# Shaping an antibody against KhpA

A glutamate sits on a strand of the RNA-binding protein KhpA, flanked by hydrophobic side chains and within reach of both chains of a designed antibody Fv.

Target sequence: MLKDLVEYVAKSLVDVPEAVEVKEIEGEQTTVIELKVAKEDLGKVIGRQGRTARALRTILGAASTKAQKRAVLEILE

Starting design: VH: DVQLKQSGSSLVQPSQSLSVTCTVSGFNLELYSVHWVRQSPGKGLEWLGVIGAGGSTEYNAAFISRLSITKDNSKSQVFFKMNSLQARDTAIYYCARNNSIGEYTSYMEYWGQGTSVTVSS VL: DIQVTQTPSSLSASLGGKVTITCKTSQDADIFIAWYQHKPGKGPRLLIHYVSHLGPGIPSRFSGSGSGRDYSFSISNLEPEDIATYYCLQYYPPPTFGGGTKLEIK

Here is the predicted structure of the unmutated complex.
Amino acid sequence: MLKDLVEYVAKSLVDVPEAVEVKEIEGEQTTVIELKVAKEDLGKVIGRQGRTARALRTILGAASTKAQKRAVLEILE
Amino acid sequence: DVQLKQSGSSLVQPSQSLSVTCTVSGFNLELYSVHWVRQSPGKGLEWLGVIGAGGSTEYNAAFISRLSITKDNSKSQVFFKMNSLQARDTAIYYCARNNSIGEYTSYMEYWGQGTSVTVSS
Amino acid sequence: DIQVTQTPSSLSASLGGKVTITCKTSQDADIFIAWYQHKPGKGPRLLIHYVSHLGPGIPSRFSGSGSGRDYSFSISNLEPEDIATYYCLQYYPPPTFGGGTKLEIK
Repeated sequence: MLKDLVEYVAKSLVDVPEAVEVKEIEGEQTTVIELKVAKEDLGKVIGRQGRTARALRTILGAASTKAQKRAVLEILE
Repeated sequence: DVQLKQSGSSLVQPSQSLSVTCTVSGFNLELYSVHWVRQSPGKGLEWLGVIGAGGSTEYNAAFISRLSITKDNSKSQVFFKMNSLQARDTAIYYCARNNSIGEYTSYMEYWGQGTSVTVSS
Repeated sequence: DIQVTQTPSSLSASLGGKVTITCKTSQDADIFIAWYQHKPGKGPRLLIHYVSHLGPGIPSRFSGSGSGRDYSFSISNLEPEDIATYYCLQYYPPPTFGGGTKLEIK
């Protein structure tokens, strides 16, 4: 669901898709998605001025509203 | 690899200012938030404020009138300044990096060694 | 702002034993709870984040649980190295620490 969405987008953006790891942590009111990529690929997930990361967080927020939950995206090195 | 190194301990006279520099390495300061926290004998750990990746700041309401956090990304340094110190401000001051890139709402994962500040009476 | 009440303020226990520390929040903190260990001369050490998830390299004798406004942290099989002060953190902005629990081992 949200995990699969994040994984798909991240693998499409990075040079080392096999290093992409996505974990999901479920709370009653919040889903946390932990995204880890190769250090060299961080810039591709974040984008200039953080625009790509912000867009992804916005999409996750909209998608999680369907399940009446908050989504938190953590981008980890 | 991730390190936050703080400037050394200080003895400060009442009503003077405290300045602490946090020099970071192993991560890009443009991407992470850096928090300031102190530990005092009477109150334990107290969150003081944060400077975000983009340079925006938020401060604990109890300290906002005398606290300033700034940074210089090119030097990998975060600057903490607190004015008008009194005896109750005697504490160990820490800088700490959050866990997630670009996200303010996170726990503090990596910590500096602390700067011991004594306010003499 | 979310207020955090941590109990007890101090604790004494035997080696090999188990202790539990409680945090209550003034509002639903959901999953935004972390637990820290603080020893003199060192920076705080992250033990648990998101209520129950161990930080990197943290042994499984540390555990956390809770939801809503009531959260617990436990240390089982106490070792001498566990002598420290323990803090909960709620980290929905702005972050707020509990008052701490000083653990002694007799």

That glutamate is E74. Numbering runs sequentially along each chain, without an antibody scheme, and residues with no chain label belong to the target. Every structure and binding outcome here is a computational estimate, and none has been measured.

## Mutant 1

Q: What comes of heavy-chain S to K at position 100 and I to L at 101, with light-chain D to N at 30?

A: The mutant scores far below the starting design. The original residues touch E74 and I75, the L42/I46 patch, and Q29 and T30, respectively. The mutant cannot be placed reliably, so contacts offer no explanation.

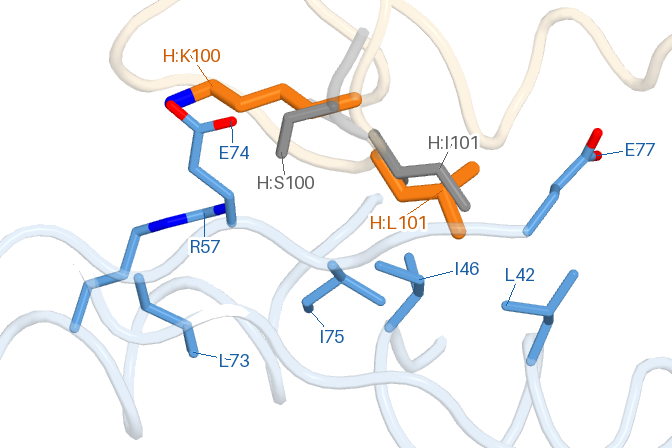
Heavy-chain S to K at 100 and I to L at 101 near I46, E74 and I75, with old side chains gray, new ones orange and target residues blue. These views use one predicted model apiece and draw its polar contacts as dashes; some don't hold up in repeat predictions, and the text doesn't count them.

## Mutant 2

Q: How does heavy-chain A to L at position 53 fare?

A: Predicted affinity falls. This CDR-H2 alanine has no lasting target contact and leucine only grazes R54, leaving the drop unexplained.

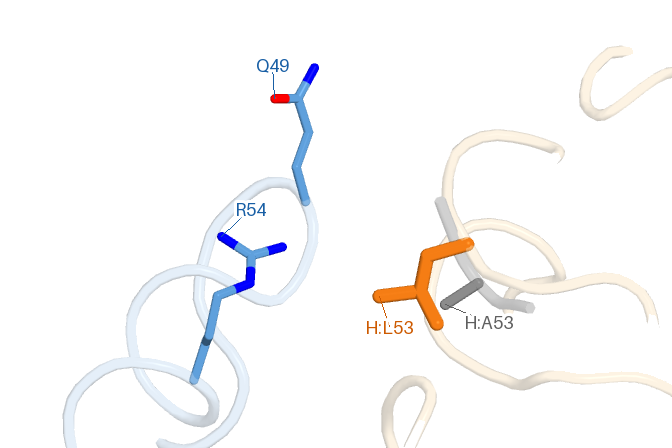
Heavy-chain A to L at 53 near Q49 and R54, with the old binder overlaid on the new pose.

## Mutant 3

Q: What about heavy-chain N to Y at position 99?

A: The modelled interaction holds steady. A hydrogen bond to E74 gives way to ring packing against E74 and L76. Heavy-chain S100 loses its bond to the I75 backbone, but it and heavy-chain Y107 now bond to E74, perhaps compensating. The starting design stays.

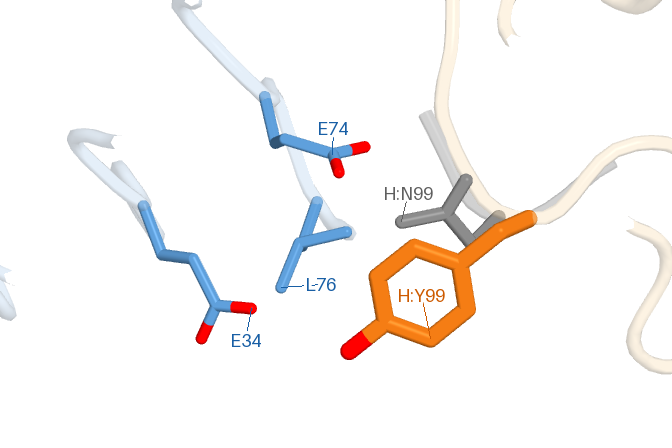
Heavy-chain N to Y at 99 beside E74 and L76.

## Mutant 4

Q: What follows from heavy-chain I to L at position 101, with light-chain D to L at 28 and Y to F at 92?

A: The modelled interaction gets weaker. Heavy-chain L101 and light-chain F92 keep their predecessors' contacts, while light-chain L28 leans against Q29 without the former hydrogen bond. Light-chain D30 also nears E28, a like charge. Either polar change might hurt, but no mutation is isolated.

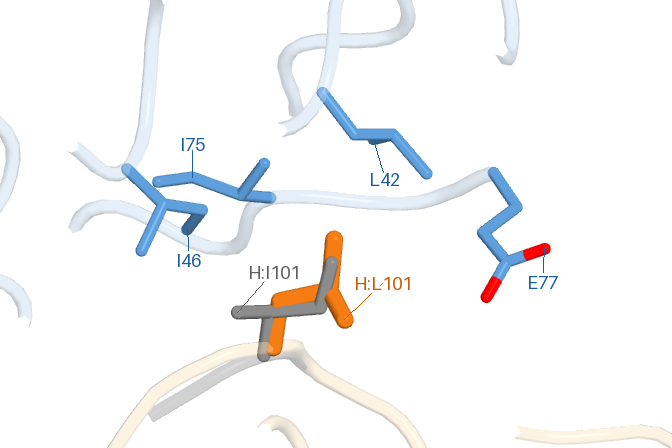
Heavy-chain I to L at 101 among L42, I46 and I75.

## Mutant 5

Q: How do heavy-chain F to I at position 27 and S to T at 100 combine with light-chain H to A at 49?

A: Predicted affinity falls sharply. Heavy-chain position 27 still skims E77, and the light-chain framework loses a faint touch on E34. Threonine keeps serine's contacts and adds a hydrogen bond to R57, but heavy-chain I101 loses its backbone bond with I75. That loss may outweigh the gains, though the responsible mutation is unclear.

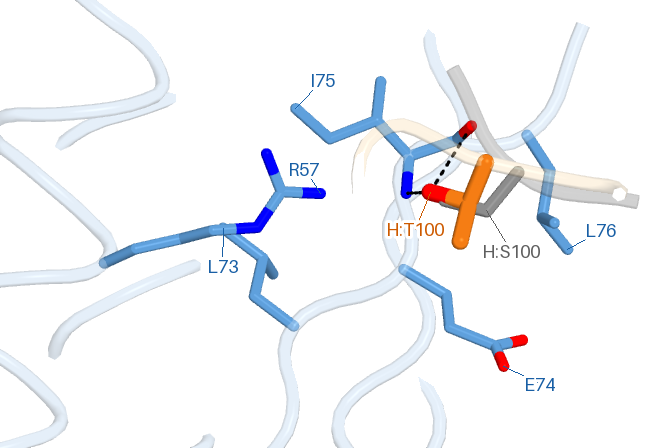
Heavy-chain S to T at 100 near R57, E74 and I75.

## Mutant 6

Q: What does light-chain D to Q at position 30 do?

A: It scores far below the starting design. Glutamine keeps the hydrogen bond to T30 and adds one to R70, but stops resting against Q29, which also loses its bond to light-chain D28. A longer, neutral side chain seems to fit this target loop poorly.

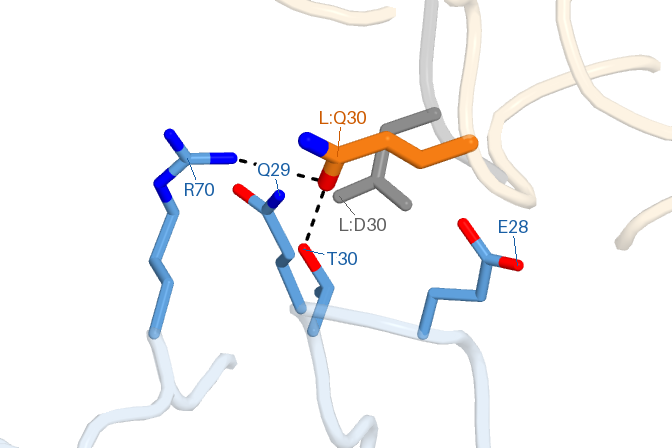
Light-chain D to Q at 30 near Q29, T30 and R70.

## Mutant 7

Q: And heavy-chain I to Q at position 101?

A: The modelled interaction weakens. The backbone hydrogen bonds to R57 and I75 survive, but of isoleucine's packing against L42, I46 and I75, only the I46 contact remains. A polar amide is probably a poor match for this greasy patch.

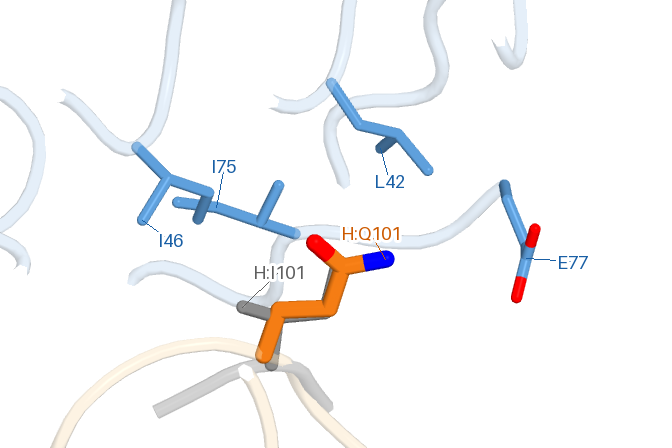
Heavy-chain I to Q at 101 beside L42, I46 and I75.

## Mutant 8

Q: What happens with heavy-chain R to S at position 97 and N to S at 99, plus light-chain Y to F at 50?

A: Predicted affinity drops steeply. Heavy-chain position 97 has no regular target contact either way. The other mutations each remove a hydrogen bond to E74, although phenylalanine preserves the ring packing. Heavy-chain Y107 steps in, yet the carboxylate may be left less well satisfied. The individual effects cannot be separated.

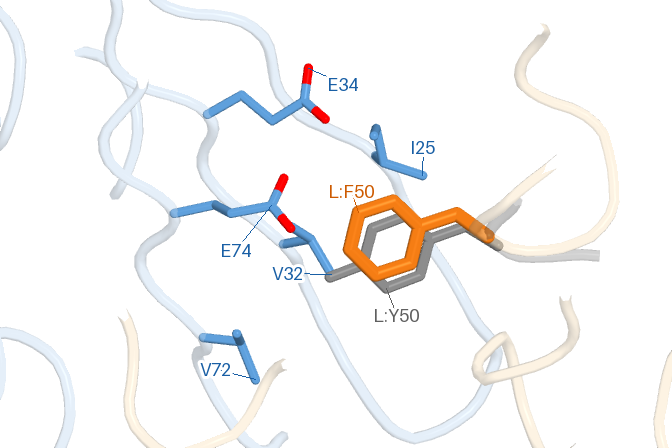
Light-chain Y to F at 50 against I25, V32 and E74.

## Mutant 9

Q: How does heavy-chain I to A at position 101 turn out?

A: Predicted affinity rises, making this the best design so far. Alanine gives up the backbone bond to R57 but still meets L42, I46 and I75 and keeps the backbone bond with I75. Heavy-chain L31 and Y32 now reach L42, and the former also meets G43. The smaller side chain likely lets CDR-H1 settle closer to the helix.

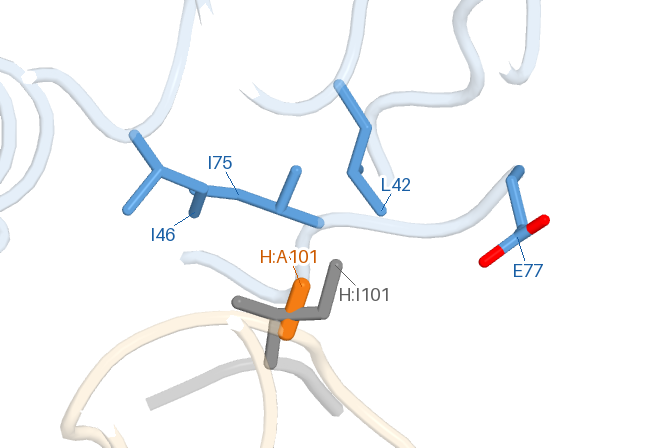
Heavy-chain I to A at 101 among L42, I46 and I75.

## Mutant 10

Q: On this background, what does light-chain D to N at position 30 do?

A: The mutant scores below the best design so far. Aspartate here accepts hydrogen bonds from the backbone of E28, Q29 and T30, and also bonds to the T30 side chain. Asparagine keeps only that last link. Backbone NH groups suit a carboxylate, which may explain why both amides fall short.

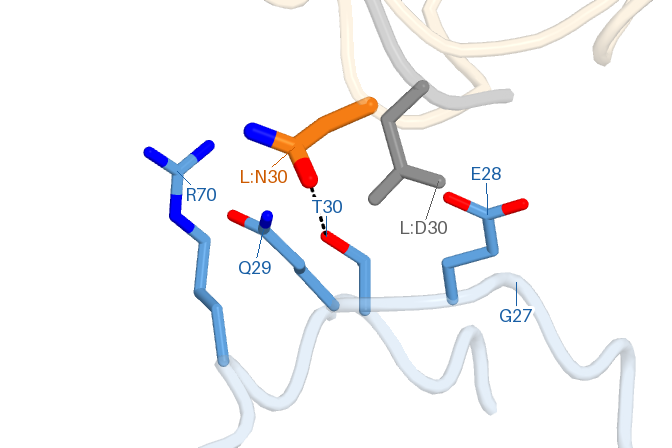
Light-chain D to N at 30 beside E28, Q29 and T30.

## Mutant 11

Q: What is the effect of light-chain Y to L at position 92?

A: The modelled interaction gets stronger, and the mutation is kept. This CDR-L3 tyrosine lies against R70 and hydrogen-bonds to it, whereas leucine hardly reaches it. The contacts do not explain the gain.

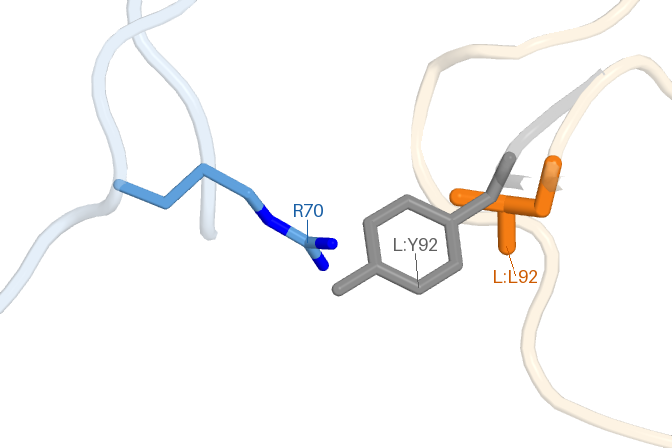
Light-chain Y to L at 92 near R70.

## Mutant 12

Q: What about heavy-chain A to L at position 53 and Y to Q at 104, with light-chain Y to H at 50?

A: The mutant scores above the best design so far, and all three mutations carry forward. Leucine now brushes I46, Q49 and G50, while glutamine keeps the V72 contact. Histidine no longer packs against E74 but retains the hydrogen bond, along with the I25 and V32 contacts.

Heavy-chain N99 lets go of E74, and heavy-chain E103 gains a salt bridge to R54, a possible source of the improvement. No single mutation earns the credit, and the leucine was unfavorable alone on the starting design.

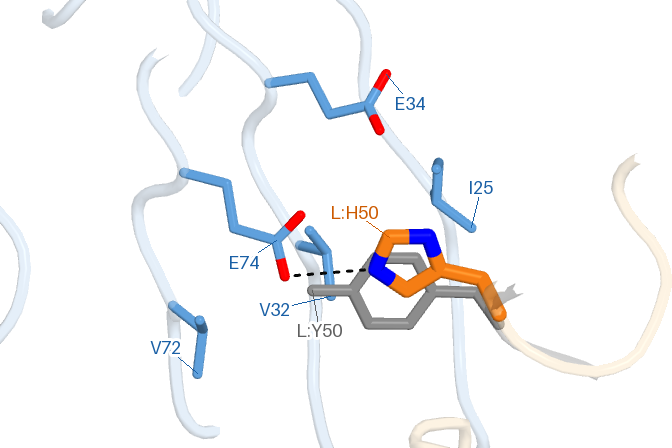
Light-chain Y to H at 50 near I25, V32 and E74.

## Mutant 13

Q: How does heavy-chain S to A at position 100 compare?

A: Predicted affinity is essentially unchanged, and serine stays. Alanine still rests against E74 but cannot hydrogen-bond to the I75 backbone, and heavy-chain A101 loses its I75 packing. The hydroxyl appears dispensable here.

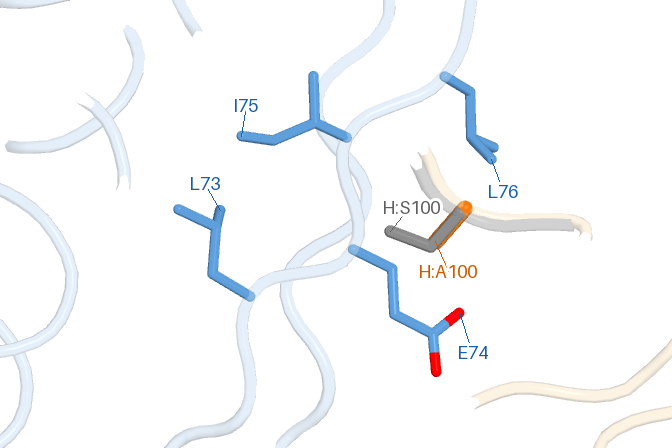
Heavy-chain S to A at 100 beside E74 and I75.

## Mutant 14

Q: What comes of heavy-chain G to D at position 102?

A: The modelled interaction gets weaker. Where glycine only skims I46, aspartate presses against it and forms a salt bridge with R57. However, heavy-chain A101 loses I46 and heavy-chain E103 loses R54, suggesting that the added side chain displaces its CDR-H3 neighbors.

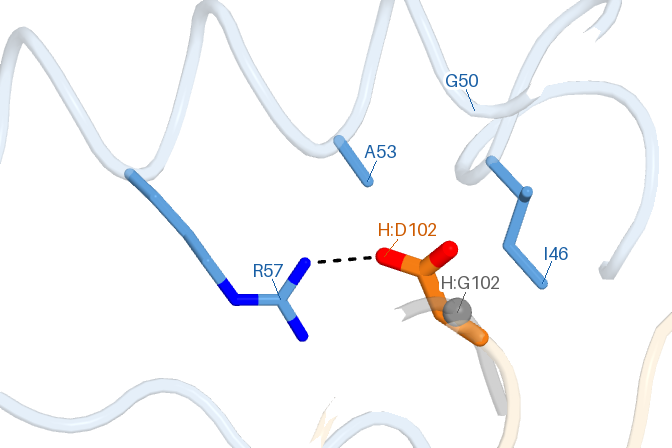
Heavy-chain G to D at 102 near I46 and R57.

## Mutant 15

Q: And heavy-chain E to P at position 103?

A: It scores level with the best design so far and is not adopted. The R54 salt bridge is exchanged for packing against the target's A53 and R54, and heavy-chain A101 loses I46. New links, from heavy-chain Q104 to R57 and light-chain D30 to R70, may balance the losses.

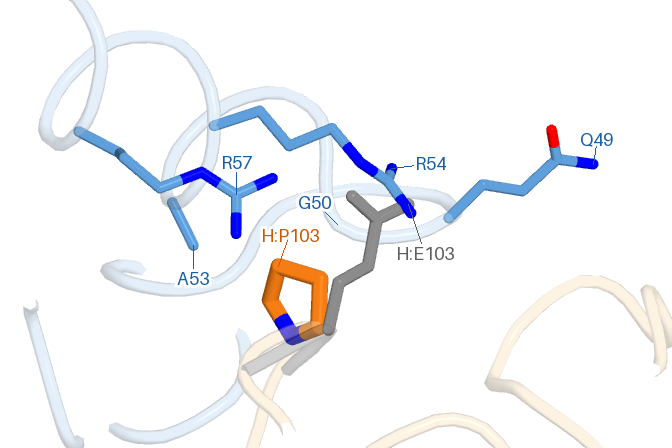
Heavy-chain E to P at 103 beside the target's A53 and R54.

## Mutant 16

Q: How does heavy-chain N to Y at position 99 fare with light-chain D to N at 28 and I to W at 31?

A: Predicted affinity falls a long way. Tyrosine firms up a faint L76 contact, while asparagine loses the hydrogen bond to Q29. Tryptophan lies along E28, Q29 and T30 instead of isoleucine's I25 and G27. Contacts with R54 and V72 also loosen, so the bulky ring may shift the binder, though it is not tested alone.

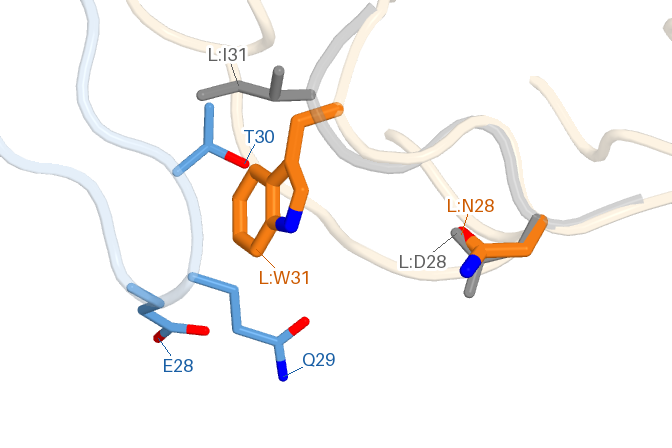
Light-chain I to W at 31 and D to N at 28 near E28, Q29 and T30, with the old binder overlaid on the new pose.

## Mutant 17

Q: What does heavy-chain G to F at position 102 do?

A: The mutant scores below the best design so far. Phenylalanine reaches well beyond glycine, to the target's I46, G50, A53 and R54, and its backbone bonds to R57. Yet heavy-chain A101 again loses I46, and heavy-chain S100 loses its bond to I75. As with aspartate, a side chain here seems to crowd the loop.

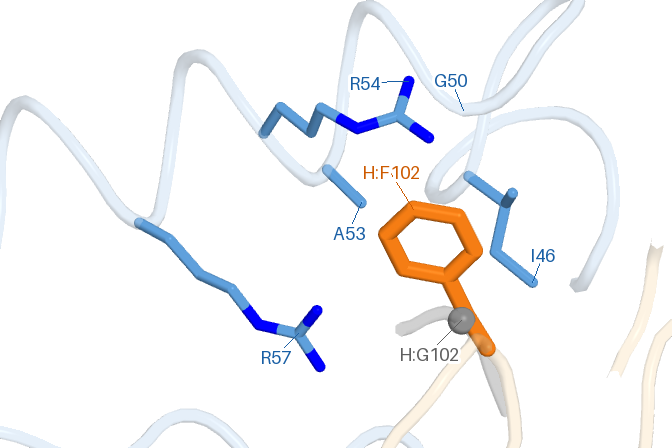
Heavy-chain G to F at 102 against I46, G50 and R54.

## Mutant 18

Q: What happens with light-chain F to G at position 32?

A: The modelled interaction stays about the same, and phenylalanine is retained. Glycine forfeits the ring's contacts with T30, V32 and V72. Light-chain D28 also moves away from the like-charged E28, which might offset that loss.

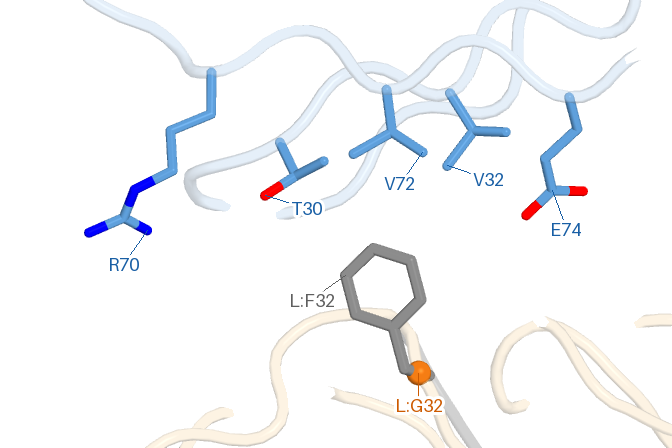
Light-chain F to G at 32 near T30, V32 and V72.

## What KhpA wants from a binder

Mutant 12 is the best overall, with a confidently modelled interface and predicted affinity far above the start. It carries heavy-chain L53, A101 and Q104, and light-chain H50 and L92.

Final design: VH: DVQLKQSGSSLVQPSQSLSVTCTVSGFNLELYSVHWVRQSPGKGLEWLGVIGLGGSTEYNAAFISRLSITKDNSKSQVFFKMNSLQARDTAIYYCARNNSAGEQTSYMEYWGQGTSVTVSS VL: DIQVTQTPSSLSASLGGKVTITCKTSQDADIFIAWYQHKPGKGPRLLIHHVSHLGPGIPSRFSGSGSGRDYSFSISNLEPEDIATYYCLQYLPPPTFGGGTKLEIK

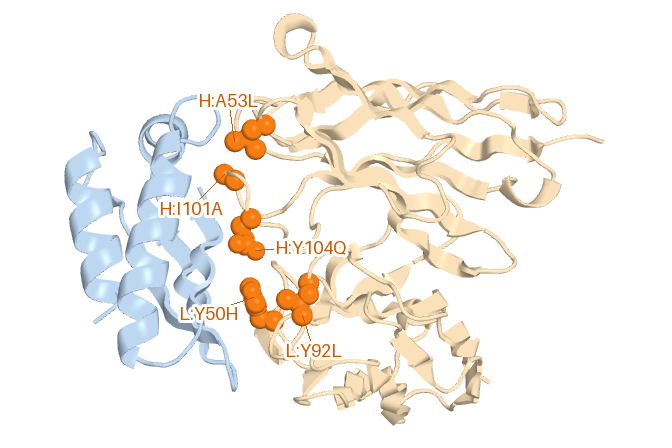
The final complex, with the target pale blue, the binder pale orange and side chains that differ from the start as orange spheres.

At the hydrophobic L42/I46/I75 patch, the predictions favor a small nonpolar residue at heavy-chain 101, its backbone bonded to I75, with heavy-chain L31 and Y32 alongside. They favor glycine at heavy-chain 102, where both a charge and a ring do worse.

On the light chain, the predictions prefer aspartate at 30 to cap the loop from E28 to T30, and leucine over tyrosine at 92. Light-chain H50 supplies a hydrogen bond to E74 while covering I25 and V32, though its contribution is never isolated. The heavy-chain S100 hydroxyl, the heavy-chain E103 salt bridge and the light-chain F32 ring each look replaceable.

The predictions argue against amides at light-chain 30 or heavy-chain 101, and against bulk that gains contacts at the expense of its neighbors.